Student: The target is a HIT domain-containing protein, or possibly one domain of it: MSKPGATAEANRQDPKDTIFAKIVAGQIPCKKVYEDDLCLVFDDIAPCAPVHCLIIPKKPIGGVSDLDGEEHKKILGHMMVTIPKVAEIKGIDGYRLVINEGVHGCQSVRWLHIHIIGGKQLSWPPGCNV

The starting design is a 94-residue minibinder: SSMVASFKALLEKMDGLTAKESIDEIVRILRANGEDEIADTLEEIKKLVSPRNEHDTAYLLRNIAVFLKEDTEEGKEFAKQSVNFLLKELEAQQ

Predicted complex (target, then binder):
Amino acid sequence: MSKPGATAEANRQDPKDTIFAKIVAGQIPCKKVYEDDLCLVFDDIAPCAPVHCLIIPKKPIGGVSDLDGEEHKKILGHMMVTIPKVAEIKGIDGYRLVINEGVHGCQSVRWLHIHIIGGKQLSWPPGCNV
Amino acid sequence: SSMVASFKALLEKMDGLTAKESIDEIVRILRANGEDEIADTLEEIKKLVSPRNEHDTAYLLRNIAVFLKEDTEEGKEFAKQSVNFLLKELEAQQ
């Protein structure tokens, strides 16, 4: 099945209007794994592996294509160095990081998120079903 | 518990359901388990589902089912918060 929410309309949404903006604001609950001043990590609601969580910035950034400037460099750098802490919290060794961008990348929420997928031997090659 | 098994089975097929169909399944499980308040709110939400809000509604419905599958007081509270938020959002879109 295709990903029903990865539409052109969904990818044109202002990041501040997305469901992830509501989660960051505390309006909708999530299964929180980690949080600091720059990012939030929570379990994906439709996990594809025993460990499947999302790390997102707390600032509105729509996707990789919207990254610009020193502020975004600092946020993304921080998120990347946070991922090993998340792996430790989840007790996993080895994982795959996926960022979906735009309609063809199957992005369904226009708020930048990195999938952290693990907890089992993942299938080869990269990008195949887990 | 019967809620855990029922929501586990629902979650496995939920991507193939419309938002209205998902609501129907969640309500059926909730009523069978005596959780009428959340079910009542979902019935009101169902009346407001439309093509424009289908995607966001479906996302939240899956989130709600995940919380309810836990069969804990915390999960039920998260589910209640989520259905109340969703209803408020859909009403504002009218």

What does the site look like?

Tutor: The target offers I19, F20, K22 and I23 in helices, F42 in a strand, and G5, G26 through K31, I45, A46 and S108 in loops. Every structure and outcome we discuss is a computed prediction, with nothing measured. Each mutant carries swaps in the binder and is compared with the incumbent, the best design so far. Swaps are kept only if their mutant takes over.

Student: How does L60Q/Q81K stack up against the starting design?

Tutor: Behind it, by prediction. L60 in binder helix 4 turns polar and Q81 in helix 5 gains a charge. Neither design settles into a reliable pose, so contacts cannot explain the difference.

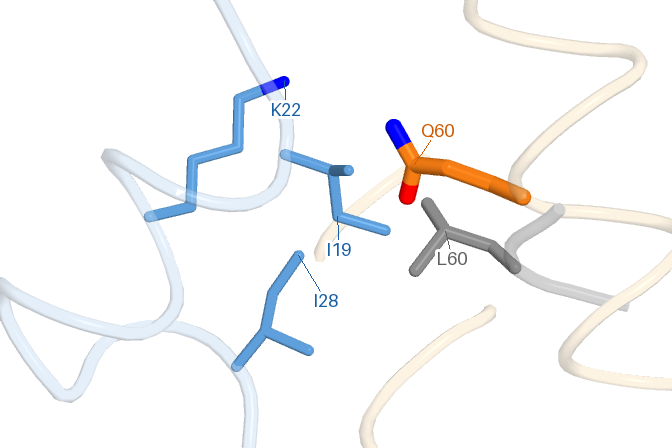
L60Q near target I19, K22 and I28, with the old side chain gray, the new one orange and target residues blue. These views use one predicted model apiece and draw its polar contacts as dashes; only those that persist from model to model count as bonds in the text.

Student: What does I64M/F78N do to the bound state?

Tutor: The modelled complex is greatly stabilised, and this mutant becomes the incumbent. A credible pose emerges, with N78 in helix 5 against target P29, while M64 in helix 4 makes no lasting target contact. Losing a bulky ring might make room, or methionine might help the helices settle, but the effects cannot be separated.

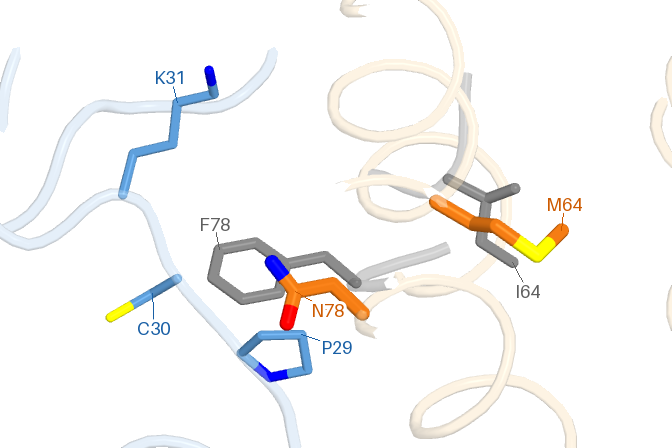
I64M/F78N with target P29, C30 and K31.

Student: Does L60E/V66T leave binding intact?

Tutor: No, it impairs predicted binding. E60 still meets target I19 and I28, but puts a charge against hydrocarbon. V66, also in helix 4, rests on target K31 and I45, whereas T66 only grazes them. Either gain in polarity could be costly.

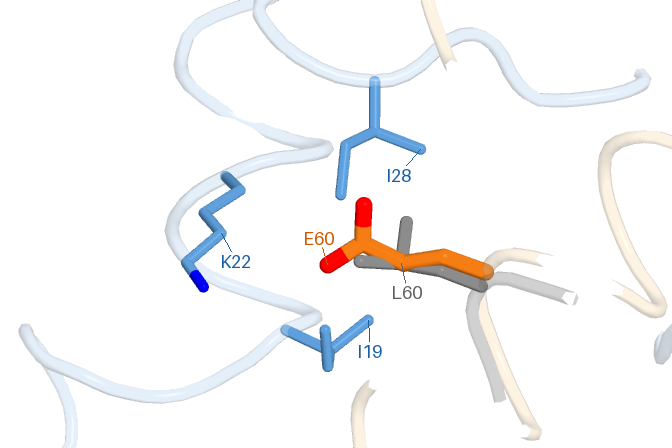
L60E beside target I19, K22 and I28.

Student: Should N78P bind worse than the incumbent?

Tutor: No, it is expected to bind about the same. Proline touches target P29 as asparagine does, so the amide seems dispensable. The incumbent stays.

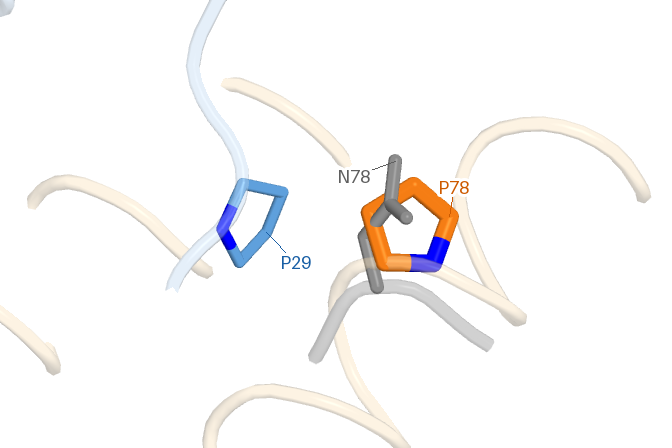
N78P beside target P29.

Student: Is the Y59D mutant a weaker or stronger partner?

Tutor: Far weaker, the prediction suggests. Y59 in helix 4 lies against target I19, F20, I23 and I45, and with aspartate there is no dependable pose. A short, charged side chain presumably cannot cover that hydrophobic patch as an aromatic ring does.

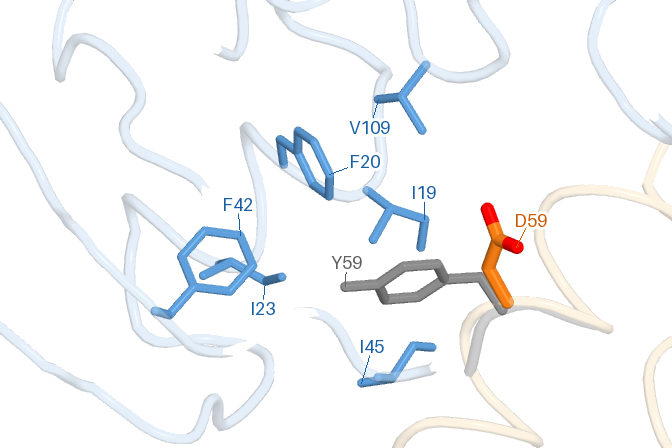
Y59D laid onto the earlier design's pose, with target I19, F20, I23, F42 and I45.

Student: Does H55I/F67V raise, lower or preserve binding?

Tutor: It lowers computed binding sharply, and the pose becomes uncertain. In the incumbent's helix 4, H55 touches target G5 and S108, while F67 spreads across target P29, C30 and K31. Both rings give way to branched side chains that may fit less well, and either could be responsible.

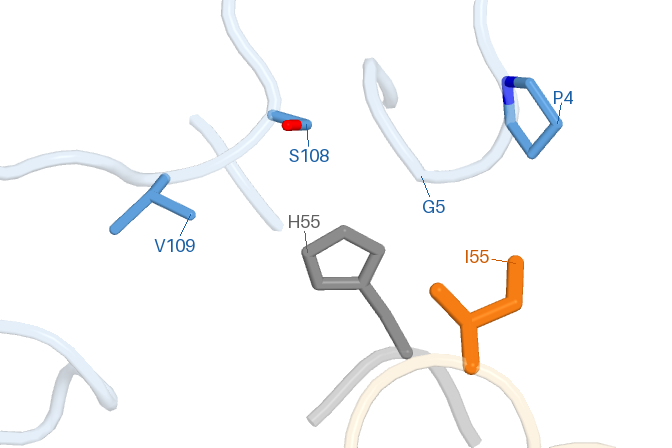
H55I among target P4, G5, S108 and V109.

Student: Where does Y59W/N63Q stand against the incumbent?

Tutor: It is predicted to trail. W59 keeps the tyrosine's partners, and Q63, one helical turn along, keeps the hydrogen bond to the backbone of target P29 and the contact with target I45. However, binder L60 loses target I19, and binder V66 loses target K31. The larger side chains may nudge helix 4 out of place.

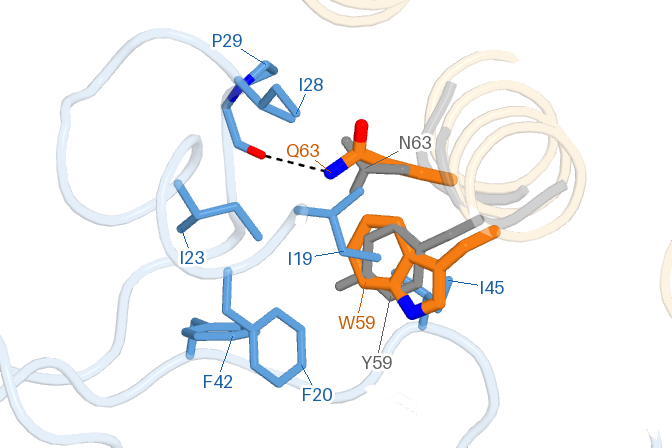
Y59W/N63Q with target I19, F20, I23, P29 and I45.

Student: How would you describe the effect of N78E on the bound state?

Tutor: It is essentially unaltered in the model. Glutamate also leans on target P29, and its charge brings no evident gain or penalty.

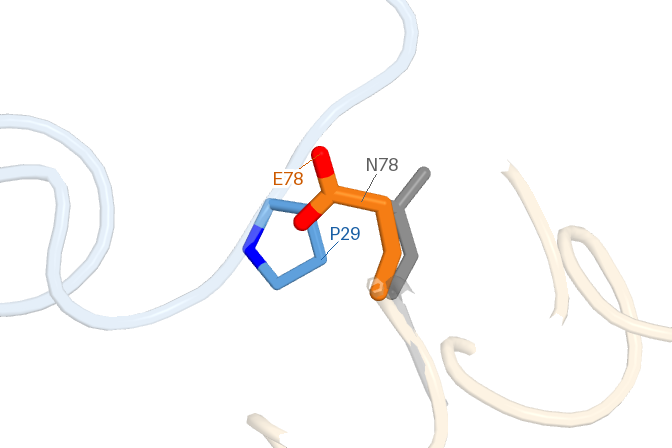
N78E beside target P29.

Student: Is binding intact with S50N/H55R?

Tutor: Yes, predicted binding is about unchanged. Binder position 50, in a loop, has no regular target contact either way. R55 keeps target G5 and trades target S108 for A10, so histidine does not seem essential there.

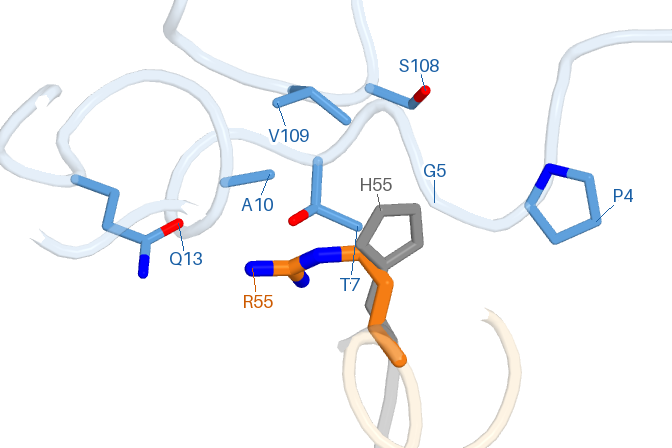
H55R near target G5, A10 and S108.

Student: Would N78S bind worse than the design we are keeping?

Tutor: No, it should be about level, by prediction. Even little serine reaches target P29, suggesting that this contact needs no great bulk.

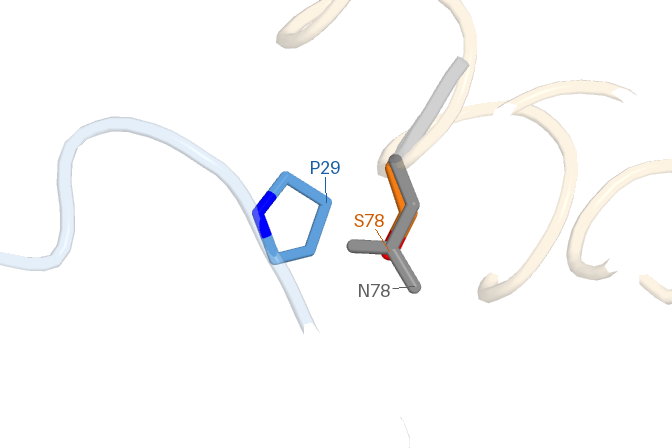
N78S beside target P29.

Student: Does E77K make a weaker or stronger partner?

Tutor: Stronger, as modelled, and it joins I64M/F78N in the incumbent. Neither residue at this helix 5 position holds on to the target, and binder N63 even loses its contact with target I45. The charge reversal may act within the binder, but the contacts don't explain the gain.

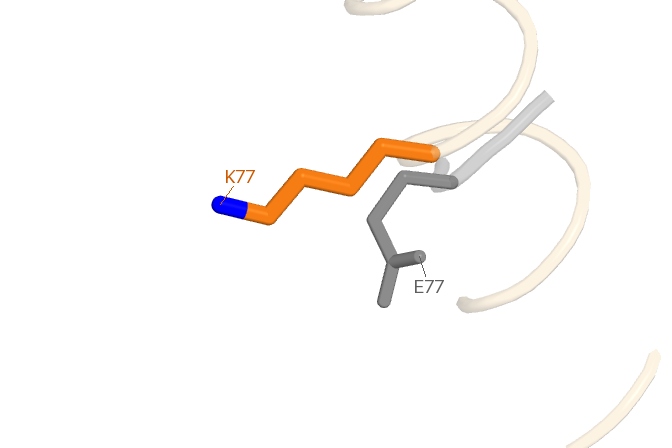
E77K, with no target residue close enough to draw.

Student: Is binding raised, lowered or preserved by F67L/E70D?

Tutor: Predicted binding is much lower, with no convincing pose. The incumbent's F67 covers target P29, C30 and K31, and its E70, also in helix 4, lies along that lysine and forms a salt bridge with it. Leucine lacks the flat ring, and aspartate keeps the charge but reaches less far. Either could undo the fit.

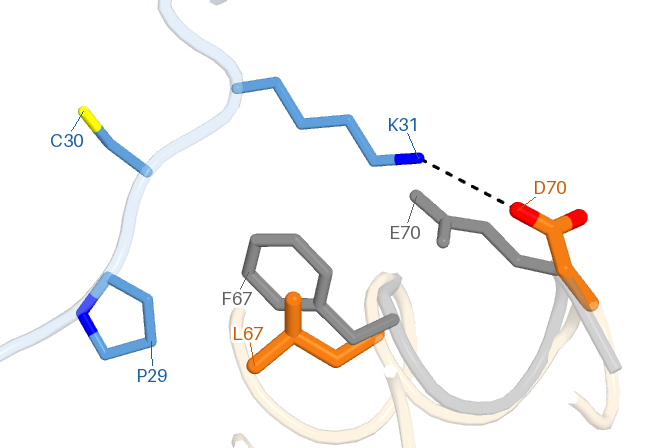
F67L/E70D with target P29, C30 and K31.

Student: How does S6G compare with the incumbent?

Tutor: Roughly level in the prediction. Position 6 is in binder helix 1 and has no persistent target contact before or after. Glycine can loosen a helix, but no cost shows here.

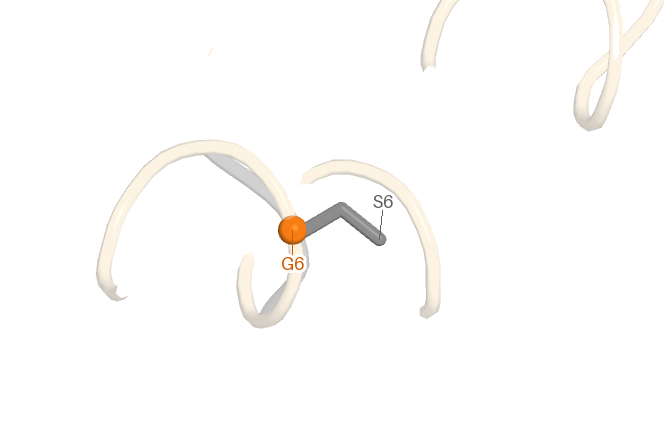
S6G, with no target residue near enough to show.

Student: What is the impact of E70A/Q81R on the bound state?

Tutor: The computed complex is heavily destabilised. Alanine gives up both the salt bridge and the packing with target K31. Q81 hydrogen-bonds to the backbone of target G26 and Q27 and rests on target P29, whereas R81 merely brushes the proline. Binder N63 regains target I45, but that apparently cannot offset losses on both helices.

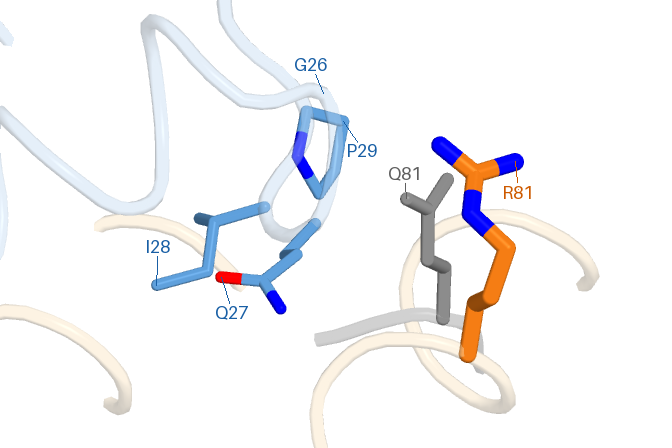
Q81R beside target G26, Q27, I28 and P29.

Student: Does R62L/Q81R leave binding intact?

Tutor: No, it badly impairs predicted binding. R62 in helix 4 spans target I45 and A46, while the shorter leucine reaches only I45. R81 here keeps target P29 and the bond to target G26, but loses the bond to Q27. Glutamine may suit that backbone better, though Q81R has a companion swap in both mutants.

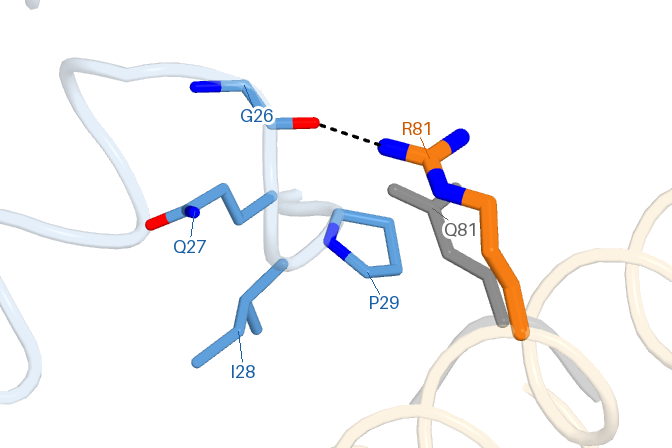
Q81R with target G26 through P29.

Student: Should we expect N78Q to bind worse?

Tutor: Yes, it is predicted to fall below the incumbent. Q78 still touches target P29, but binder Q81 loses both backbone bonds and binder E70 stops packing against target K31. Binder N63 and E89 pick up target I45 and K22, respectively. The pose seems to shift, though length alone is a poor explanation, since glutamate is tolerated in the design without E77K.

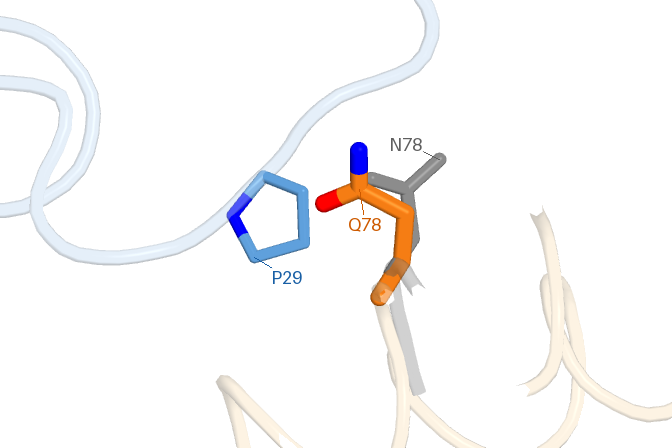
N78Q beside target P29.

Student: Is the T57S/V83A mutant a weaker or stronger partner?

Tutor: Stronger, it appears from the model, and it becomes the incumbent. Position 57 in helix 4 and position 83 in helix 5 make no sustained target contact before or after. Both shed a beta-branched side chain, which may favor the helices, but the interface offers no explanation and neither swap can take sole credit.

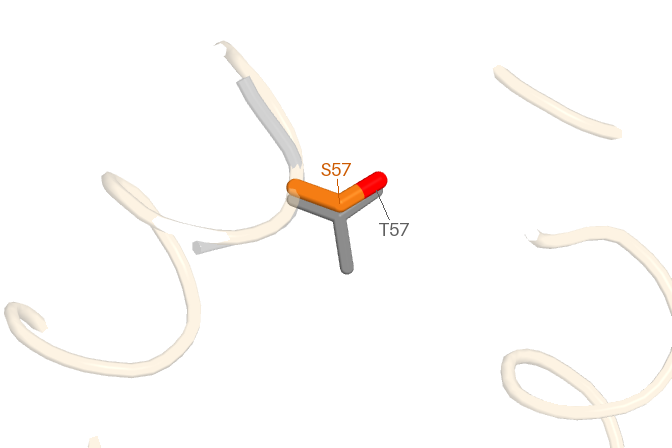
T57S, with no target residue close enough to draw.

Student: Does Y59W/L60N raise, lower or preserve binding?

Tutor: It lowers predicted binding a great deal. W59 retains target I19, I23 and I45 but loses F20, and the polar N60 hardly reaches target I19 and I28, where leucine sits snugly. Coverage of the hydrophobic patch seems to suffer, though tryptophan's own share is unknown.

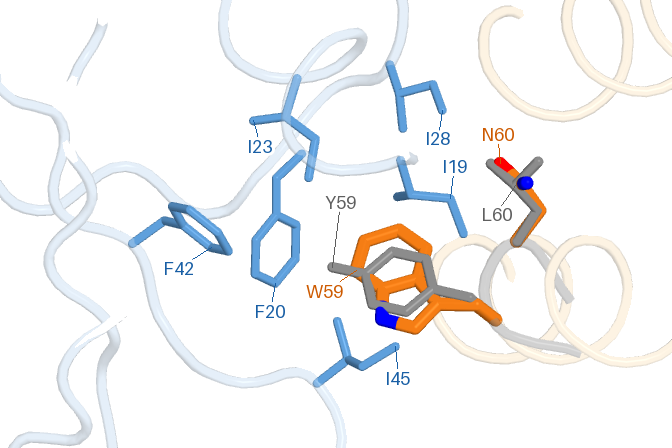
Y59W/L60N with target I19, F20, I23, I28 and I45.

Student: How does F85M stack up against the incumbent?

Tutor: Behind it, in the model. F85 in helix 5 lies against target K22, Q27 and I28, and methionine keeps only the latter two. The broad ring probably covers the lysine's hydrocarbon stem better than a narrow, flexible chain can.

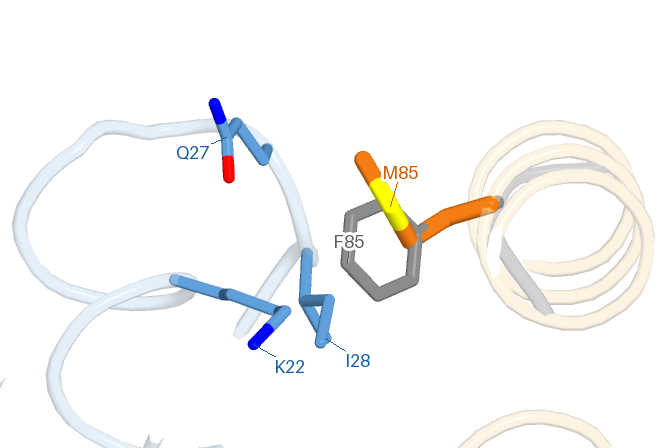
F85M beside target K22, Q27 and I28.

Student: Which design is best overall?

Tutor: The one carrying T57S/I64M/E77K/F78N/V83A, which has a confidently modelled interface and is predicted to bind far better than the start: SSMVASFKALLEKMDGLTAKESIDEIVRILRANGEDEIADTLEEIKKLVSPRNEHDSAYLLRNMAVFLKEDTEEGKKNAKQSANFLLKELEAQQ

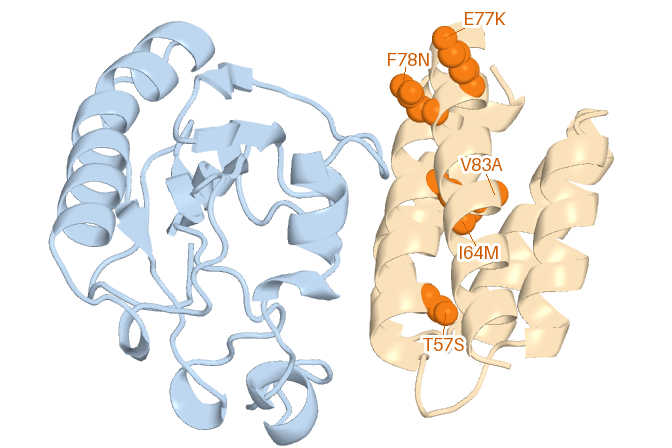
The whole final complex, with the target pale blue, the binder pale orange and side chains that differ from the start as orange spheres.

Student: So what does this target want from a binder?

Tutor: The predictions favor hydrophobic cover from helices 4 and 5. That means binder Y59 on target I19, F20, I23 and I45, binder L60 on target I19 and I28, and binder V66 on target K31 and I45. Aromatic rings also suit binder 67, over target P29 to K31, and binder 85, over target K22, Q27 and I28.

Around these, they favor polar side chains of the right reach. Binder N63 and Q81 bond to the target's loop backbone, binder E70 pairs with target K31, and binder R62 stretches across target I45 and A46. Binder 55 appears to accept histidine or arginine, and 78 accepts several residues. Positions off the interface are worth varying too.

The clearest thing to avoid is aspartate at binder 59, and single swaps also argue against methionine at 85 and glutamine at 78. Polar residues at 60 or 66, tryptophan at 59, smaller side chains at 62, 67 or 70, and positive charge at 81 look unfavorable as well, although that evidence comes only from paired swaps.